Side-chain swaps in a minibinder against sigma-70

The target is RNA polymerase subunit sigma-70 from Weissella.

Target sequence: MLSILEQEKELDVKQKQKNVKEFFEKELPIIMIRAHTSYIDLESPLIDDMPKVKHNDNTTDTKLTVYMQSKIWLSQILEAMQAVPERPRAFLKYQYLQRLKWLEIEDITGYSSRSGLHFLNQGFISFANAFVDIYDFRAWLN

Starting binder sequence: MDLEEFEEKAAKVKDPEELRKVSRMAIRIYQVLQEELKEAKEKGDDEEAEEILKKMKEYFDLFDKILKKLAELL

Predicted structure:
């Protein structure tokens, strides 16, 4: 429809939440591992986990560039998490940064896993809004 | 601001908003170094490129301290 009617595409909130959850489950752990790699570790023969590049895949310069990008992404993720309201933010931190199990989170917070899931879902939406300049998690209904 | 000043400021900051500013400044400095490295390599100035790369390595490790502090202030 035309912009004159001020109608926006209908947002699929559940799919948006699922997209953010997949990011936290699948992408964030990789980003965290790479972001915490020091320069001396990059020179180690034990580190050869690098994205393929058409030229000079294993040079220190190439590794520095790739791994620094992960540090930048992690800083942006942490900044976006700071914008999330306190209680949802705490659950995102416990679940995805500290990687606690639900029983441990329940012991710390006193909230049930059902309530914790509700806070996580609120956190996903708040995070997505704060992170929109970096990545757009939105999905649309047909 | 030099590297030692960044390290001291990041360690002392208690306000998440001030830490965000420090983090973004460090990112910008690193991005400038990346641009300078590209230029030095295009000119074939290997000596300049190596000096720039050395500074980039120092900022690479500095950023770990910034990330640790960002996580602590969550």

Every structure and outcome here was predicted by computation, and none was measured.

The first mutant carried R24→H in the binder's second helix and D64→Y in its third, and was a far poorer predicted binder than the start. The swaps removed salt bridges to target E79 and K71, respectively, and the pose shifted. Y64 hydrogen-bonded to the backbone of target I47, apparently a poor substitute for a charge pair. The start remained the working design.

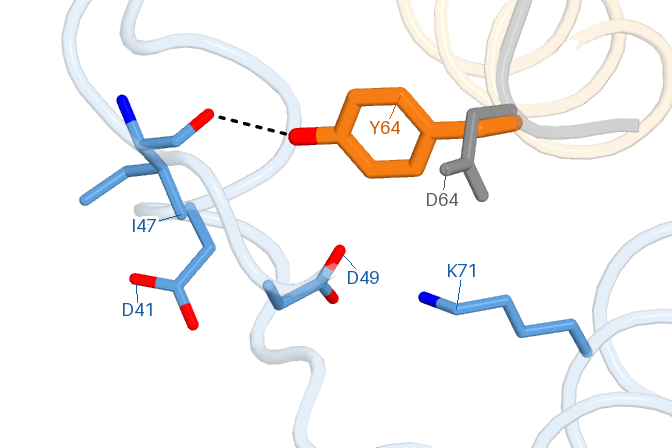
D64→Y near target D41, I47, D49 and K71 (blue), with the old side chain gray, the new one orange and the old binder overlaid on the new pose. In every panel, a dashed line is a polar contact in that particular model; the text goes by what most predictions agree on, which may be fewer bonds.

R24→Q with F60→M, in the third helix, left predicted binding about the same. The bridge to target E79 disappeared again, suggesting that position 64 had been the greater problem before. M60 lost the ring's contacts with target S38, Y39 and L42 but still lay against L64, Y67, M68 and K71. Neither swap was kept.

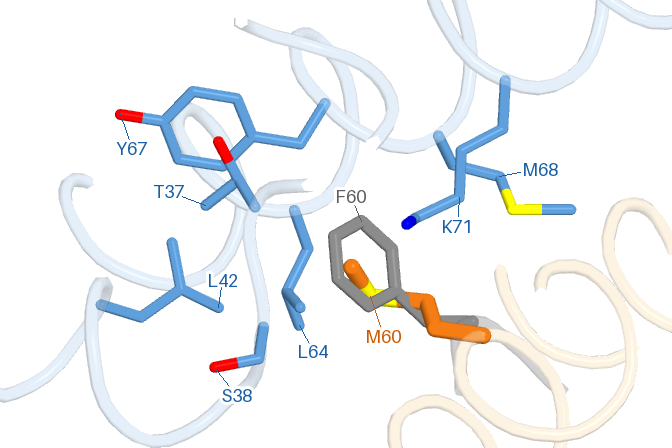
F60→M among target T37, S38, L42, L64, Y67, M68 and K71.

L37→Y in the second helix and L67→I in the third came out ahead in the prediction, and this mutant became the working design. Where leucine had made no lasting contact, the longer, hydroxyl-bearing Y37 rested against target D61 and hydrogen-bonded to it, while binder K41 lost its bridge to that aspartate. I67 retained target K71, L74 and S75. Tyrosine seems the likelier contributor, though neither swap was tested alone.

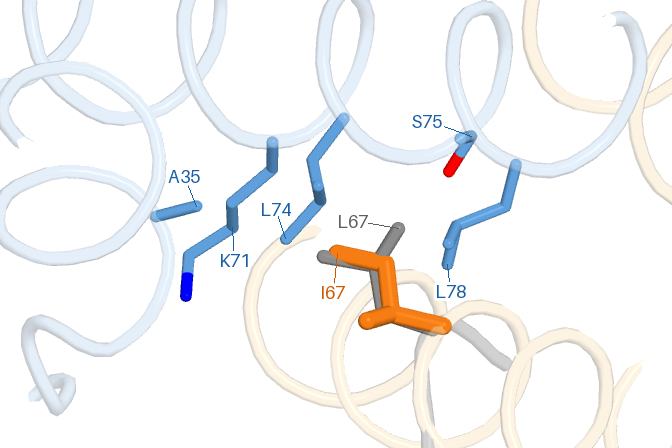
L67→I beside target A35, K71, L74, S75 and L78.

S23→I in the second helix, paired with L73→G at the end of the third, was predicted to impair binding severely. Isoleucine's nonpolar side chain could not replace serine's hydrogen bond to target E79. Position 73 only grazed target Q82 either way, although glycine may have loosened the helix.

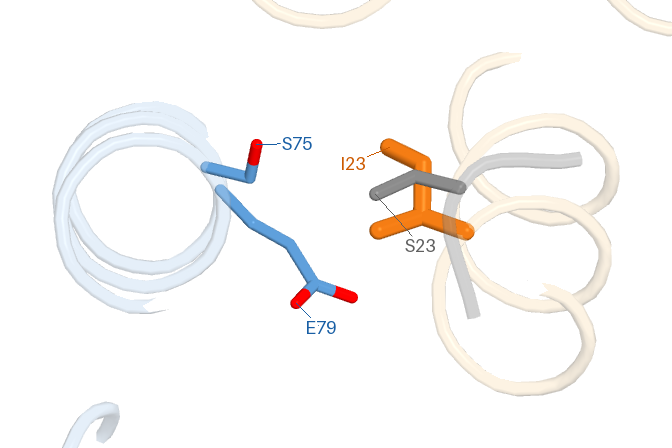
S23→I near target S75 and E79.

With S23→R and the reversion Y37→L, the next mutant was expected to be a weaker binder. Arginine formed a salt bridge to target E79 and reached S75 and Q76, but L37 let go of target D61. Binder K41 recovered its bridge there, seemingly without making up for the tyrosine.

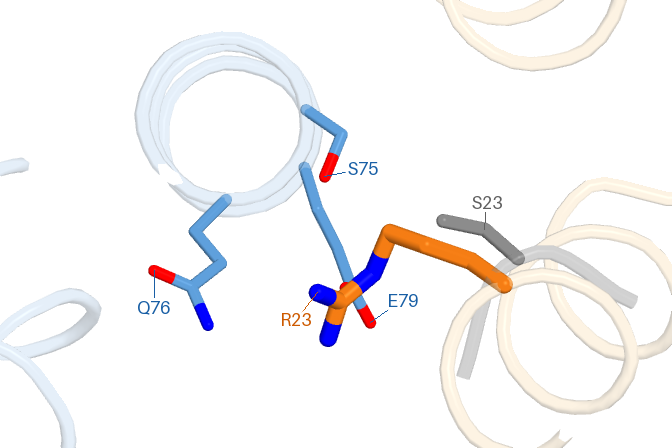
S23→R beside target S75, Q76 and E79.

S23→Y and the third-helix swap L70→H came out far behind in the prediction. Y23 gave up the hydrogen bond to target E79, and the more polar H70 kept target L78 and E79 but lost S75. Either change could have been responsible.

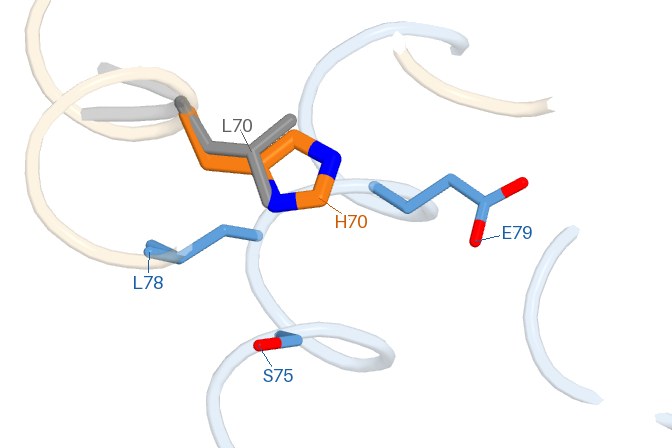
L70→H beside target S75, L78 and E79.

Combining Y30→Q, in the second helix, with F60→M gave a much poorer predicted binder. Y30 had covered target M68 and I72, whereas glutamine reached only M68, and M60 again withdrew from the region around target Y39. Since F60→M had been tolerated in an earlier pairing, losing the ring at 30 from this hydrophobic patch was the likelier cause.

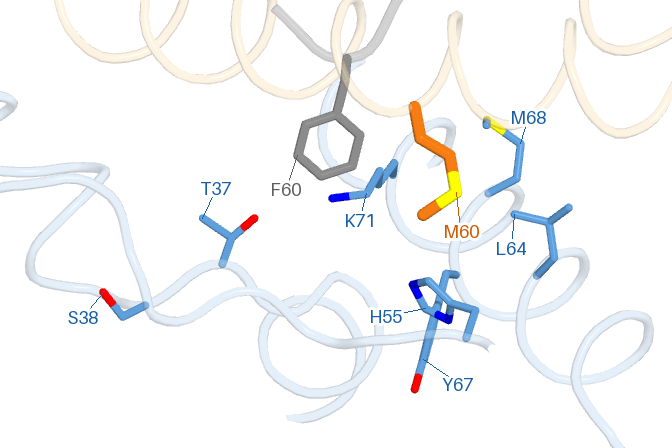
F60→M among target T37, S38, H55, L64, Y67, M68 and K71.

Y59→D in the third helix and L74→Y at the binder's tail were predicted to impair binding. The leucine had nestled against target M81 and Q82 and made a backbone hydrogen bond to K93, while tyrosine found no stable partner. D59 lost a faint contact with target M68, and the pose moved.

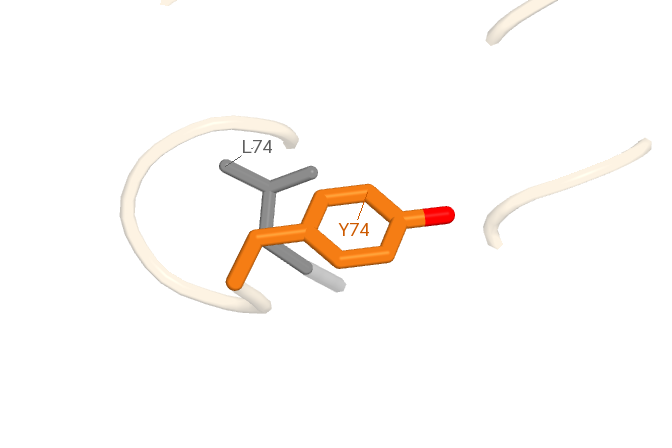
L74→Y, with the old binder overlaid on the new pose and no target residue close enough to draw.

The neighbouring swaps L70→M and A71→V came out about level in the prediction and were not adopted. Methionine, also hydrophobic, preserved leucine's contacts with target S75, L78 and E79. Valine met target L78 more fully than alanine had, while binder I67 slipped off target S75.

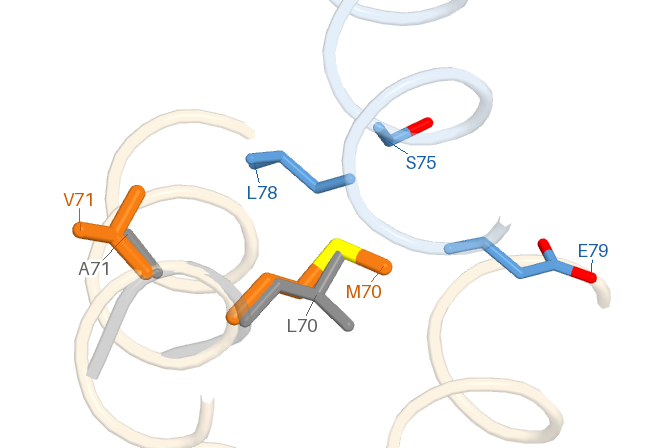
L70→M and A71→V beside target S75, L78 and E79.

A mutant bearing R20→K in the second helix and K57→N in the third was expected to be a weaker binder. Lysine stayed against target E79, and position 57 only skimmed the target before and after, so the local contacts explain little. Elsewhere, binder Y37 lost its packing against target D61.

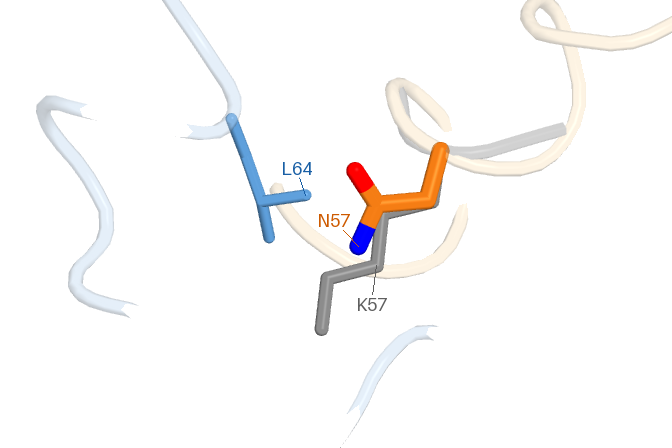
K57→N near target L64, with the old binder overlaid on the new pose.

K57→R with L70→P fell far behind in the prediction. Arginine settled against target L64, but proline abandoned target S75, L78 and E79, and the binder shifted. Proline lacks the backbone NH that helical hydrogen bonding uses, so it may also have distorted the helix end.

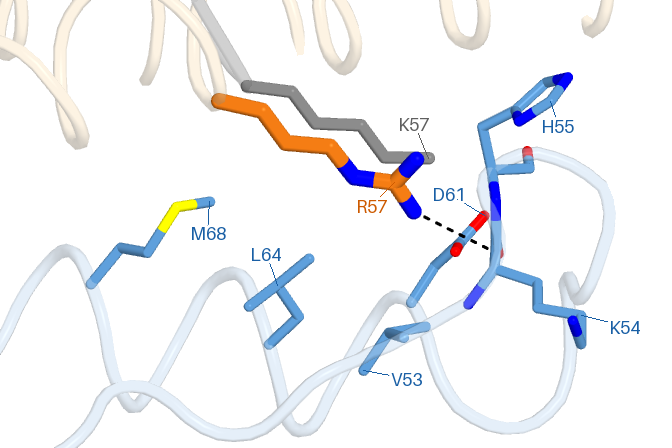
K57→R near target V53, K54, H55, D61, L64 and M68, with the old binder overlaid on the new pose.

K9→A in the first helix, together with S23→N, was predicted to improve binding, and both swaps entered the working design. Asparagine's amide, which can both donate and accept hydrogen bonds, kept the bond to target E79 and added one to S75, while the side chain also packed against E79. Position 9 had no lasting target contact in either form, making N23 the more plausible source of the gain, although alanine might have steadied its own helix.

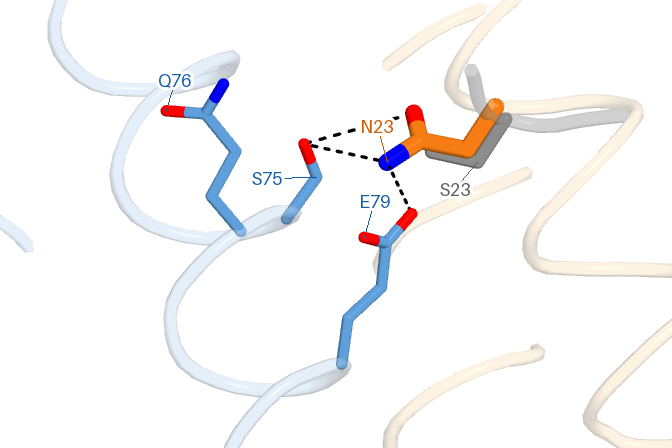
S23→N beside target S75, Q76 and E79.

Pairing R20→K with F60→Y made little difference to predicted binding, and the working design stood. Lysine still touched target E79 but lacked the salt bridge that arginine now made. Tyrosine preserved nearly all of phenylalanine's packing and hydrogen-bonded to the backbone of target T37, perhaps offsetting that loss.

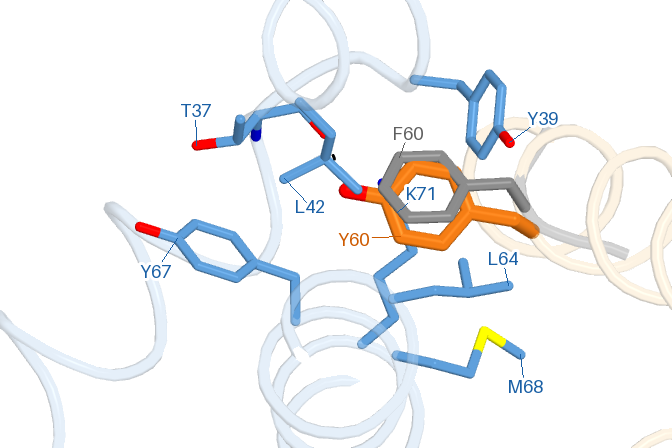
F60→Y among target T37, Y39, L42, L64, Y67, M68 and K71.

D64→N with L74→Q was expected to be a much weaker binder. Neutral asparagine could not sustain the salt bridge to target K71, and polar glutamine left target M81 and Q82. The pose changed, and binder N23 lost its hydrogen bonds to target S75 and E79.

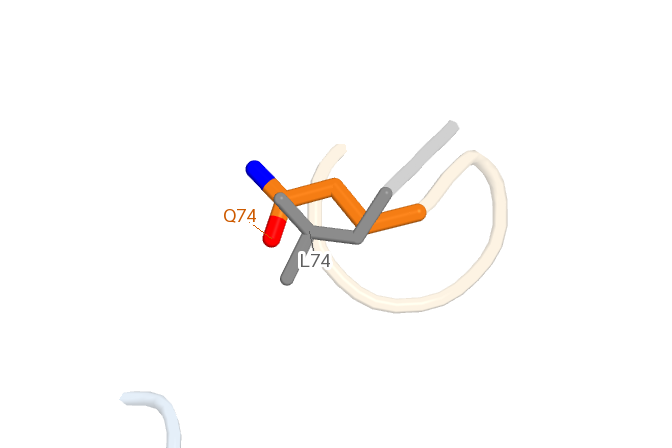
L74→Q, with the old binder overlaid on the new pose and no target residue near enough to show.

F60→P and its neighbour D61→S roughly tied with the working design in the prediction and were not kept. Proline retained only target Y67, M68 and K71 from the ring's broad footprint, and serine lost a marginal contact with target Y39. The contacts do not explain why a proline within a helix was tolerated here.

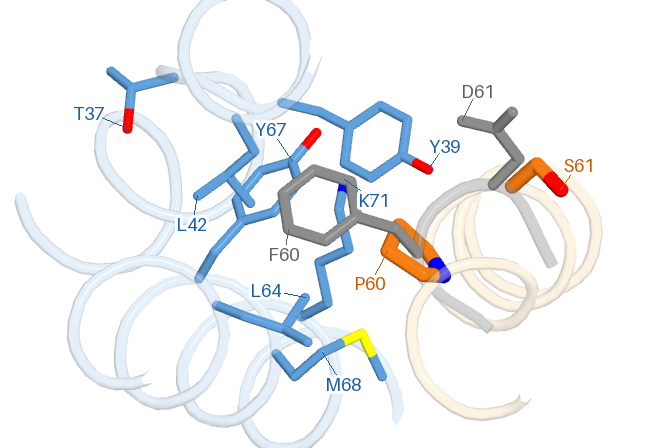
F60→P and D61→S near target T37, Y39, L42, L64, Y67, M68 and K71.

F60→V with L73→Y made a poorer predicted binder. Valine reached just target M68 and K71, while Y73 merely brushed target Q82 and R89. Because proline had been tolerated, a smaller side chain at 60 is an incomplete explanation. An accompanying shift in pose, which cost binder Y30 its packing against target M68, may have mattered more.

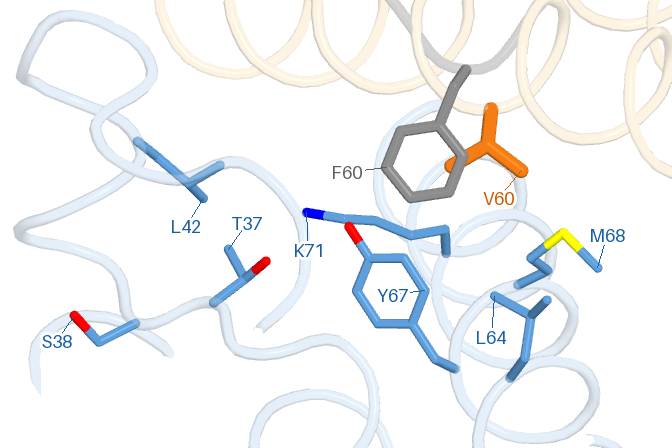
F60→V among target T37, S38, L42, L64, Y67, M68 and K71.

N23→Y with D64→H was predicted to impair binding greatly. The swaps replaced the side chains that had bonded to target S75, E79 and K71. No reliable pose emerged, so the new contacts could not be read.

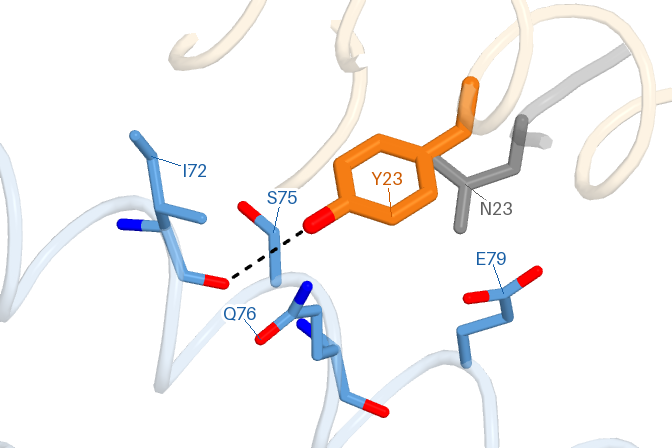
N23→Y with target I72, S75, Q76 and E79.

The best design overall carried K9→A, S23→N, L37→Y and L67→I. It was a far better predicted binder than the start, with a confidently modelled interface.

Final binder sequence: MDLEEFEEAAAKVKDPEELRKVNRMAIRIYQVLQEEYKEAKEKGDDEEAEEILKKMKEYFDLFDKIIKKLAELL

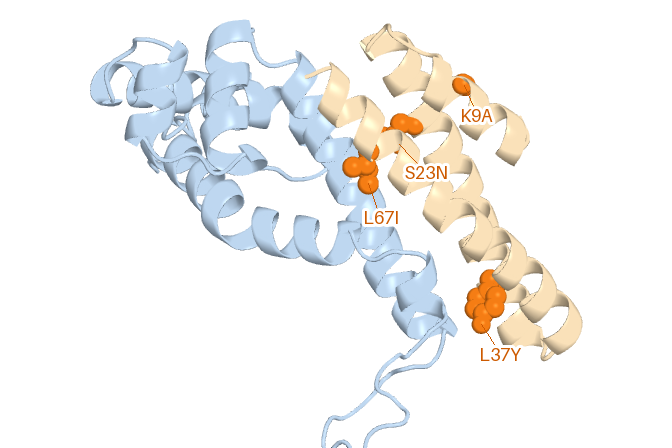
The final complex, with the target pale blue, the binder pale orange and side chains that differ from the start as orange spheres.

Against this target, the predictions favor a hydrophobic face on the binder's second and third helices, supported by specific polar contacts. On that face, aromatic Y30 and F63 cover target M68 and I72, I67 meets target L74, leucine or methionine at 70 meets target L78, and leucine at 74 meets target M81 and Q82. Binder position 60 packs broadly as phenylalanine but accepted tyrosine, methionine and even proline in some pairings. The favored polar residues are asparagine at 23 for target S75 and E79, tyrosine at 37 for target D61, and negatively charged aspartate at 64 for target K71.

Because swaps came in pairs, these single-position preferences are inferences. With that caution, the predictions argue against removing the charge at binder position 64 or the rings at 30 and 37, and against isoleucine or tyrosine at 23, histidine or proline at 70, and tyrosine or glutamine at 74.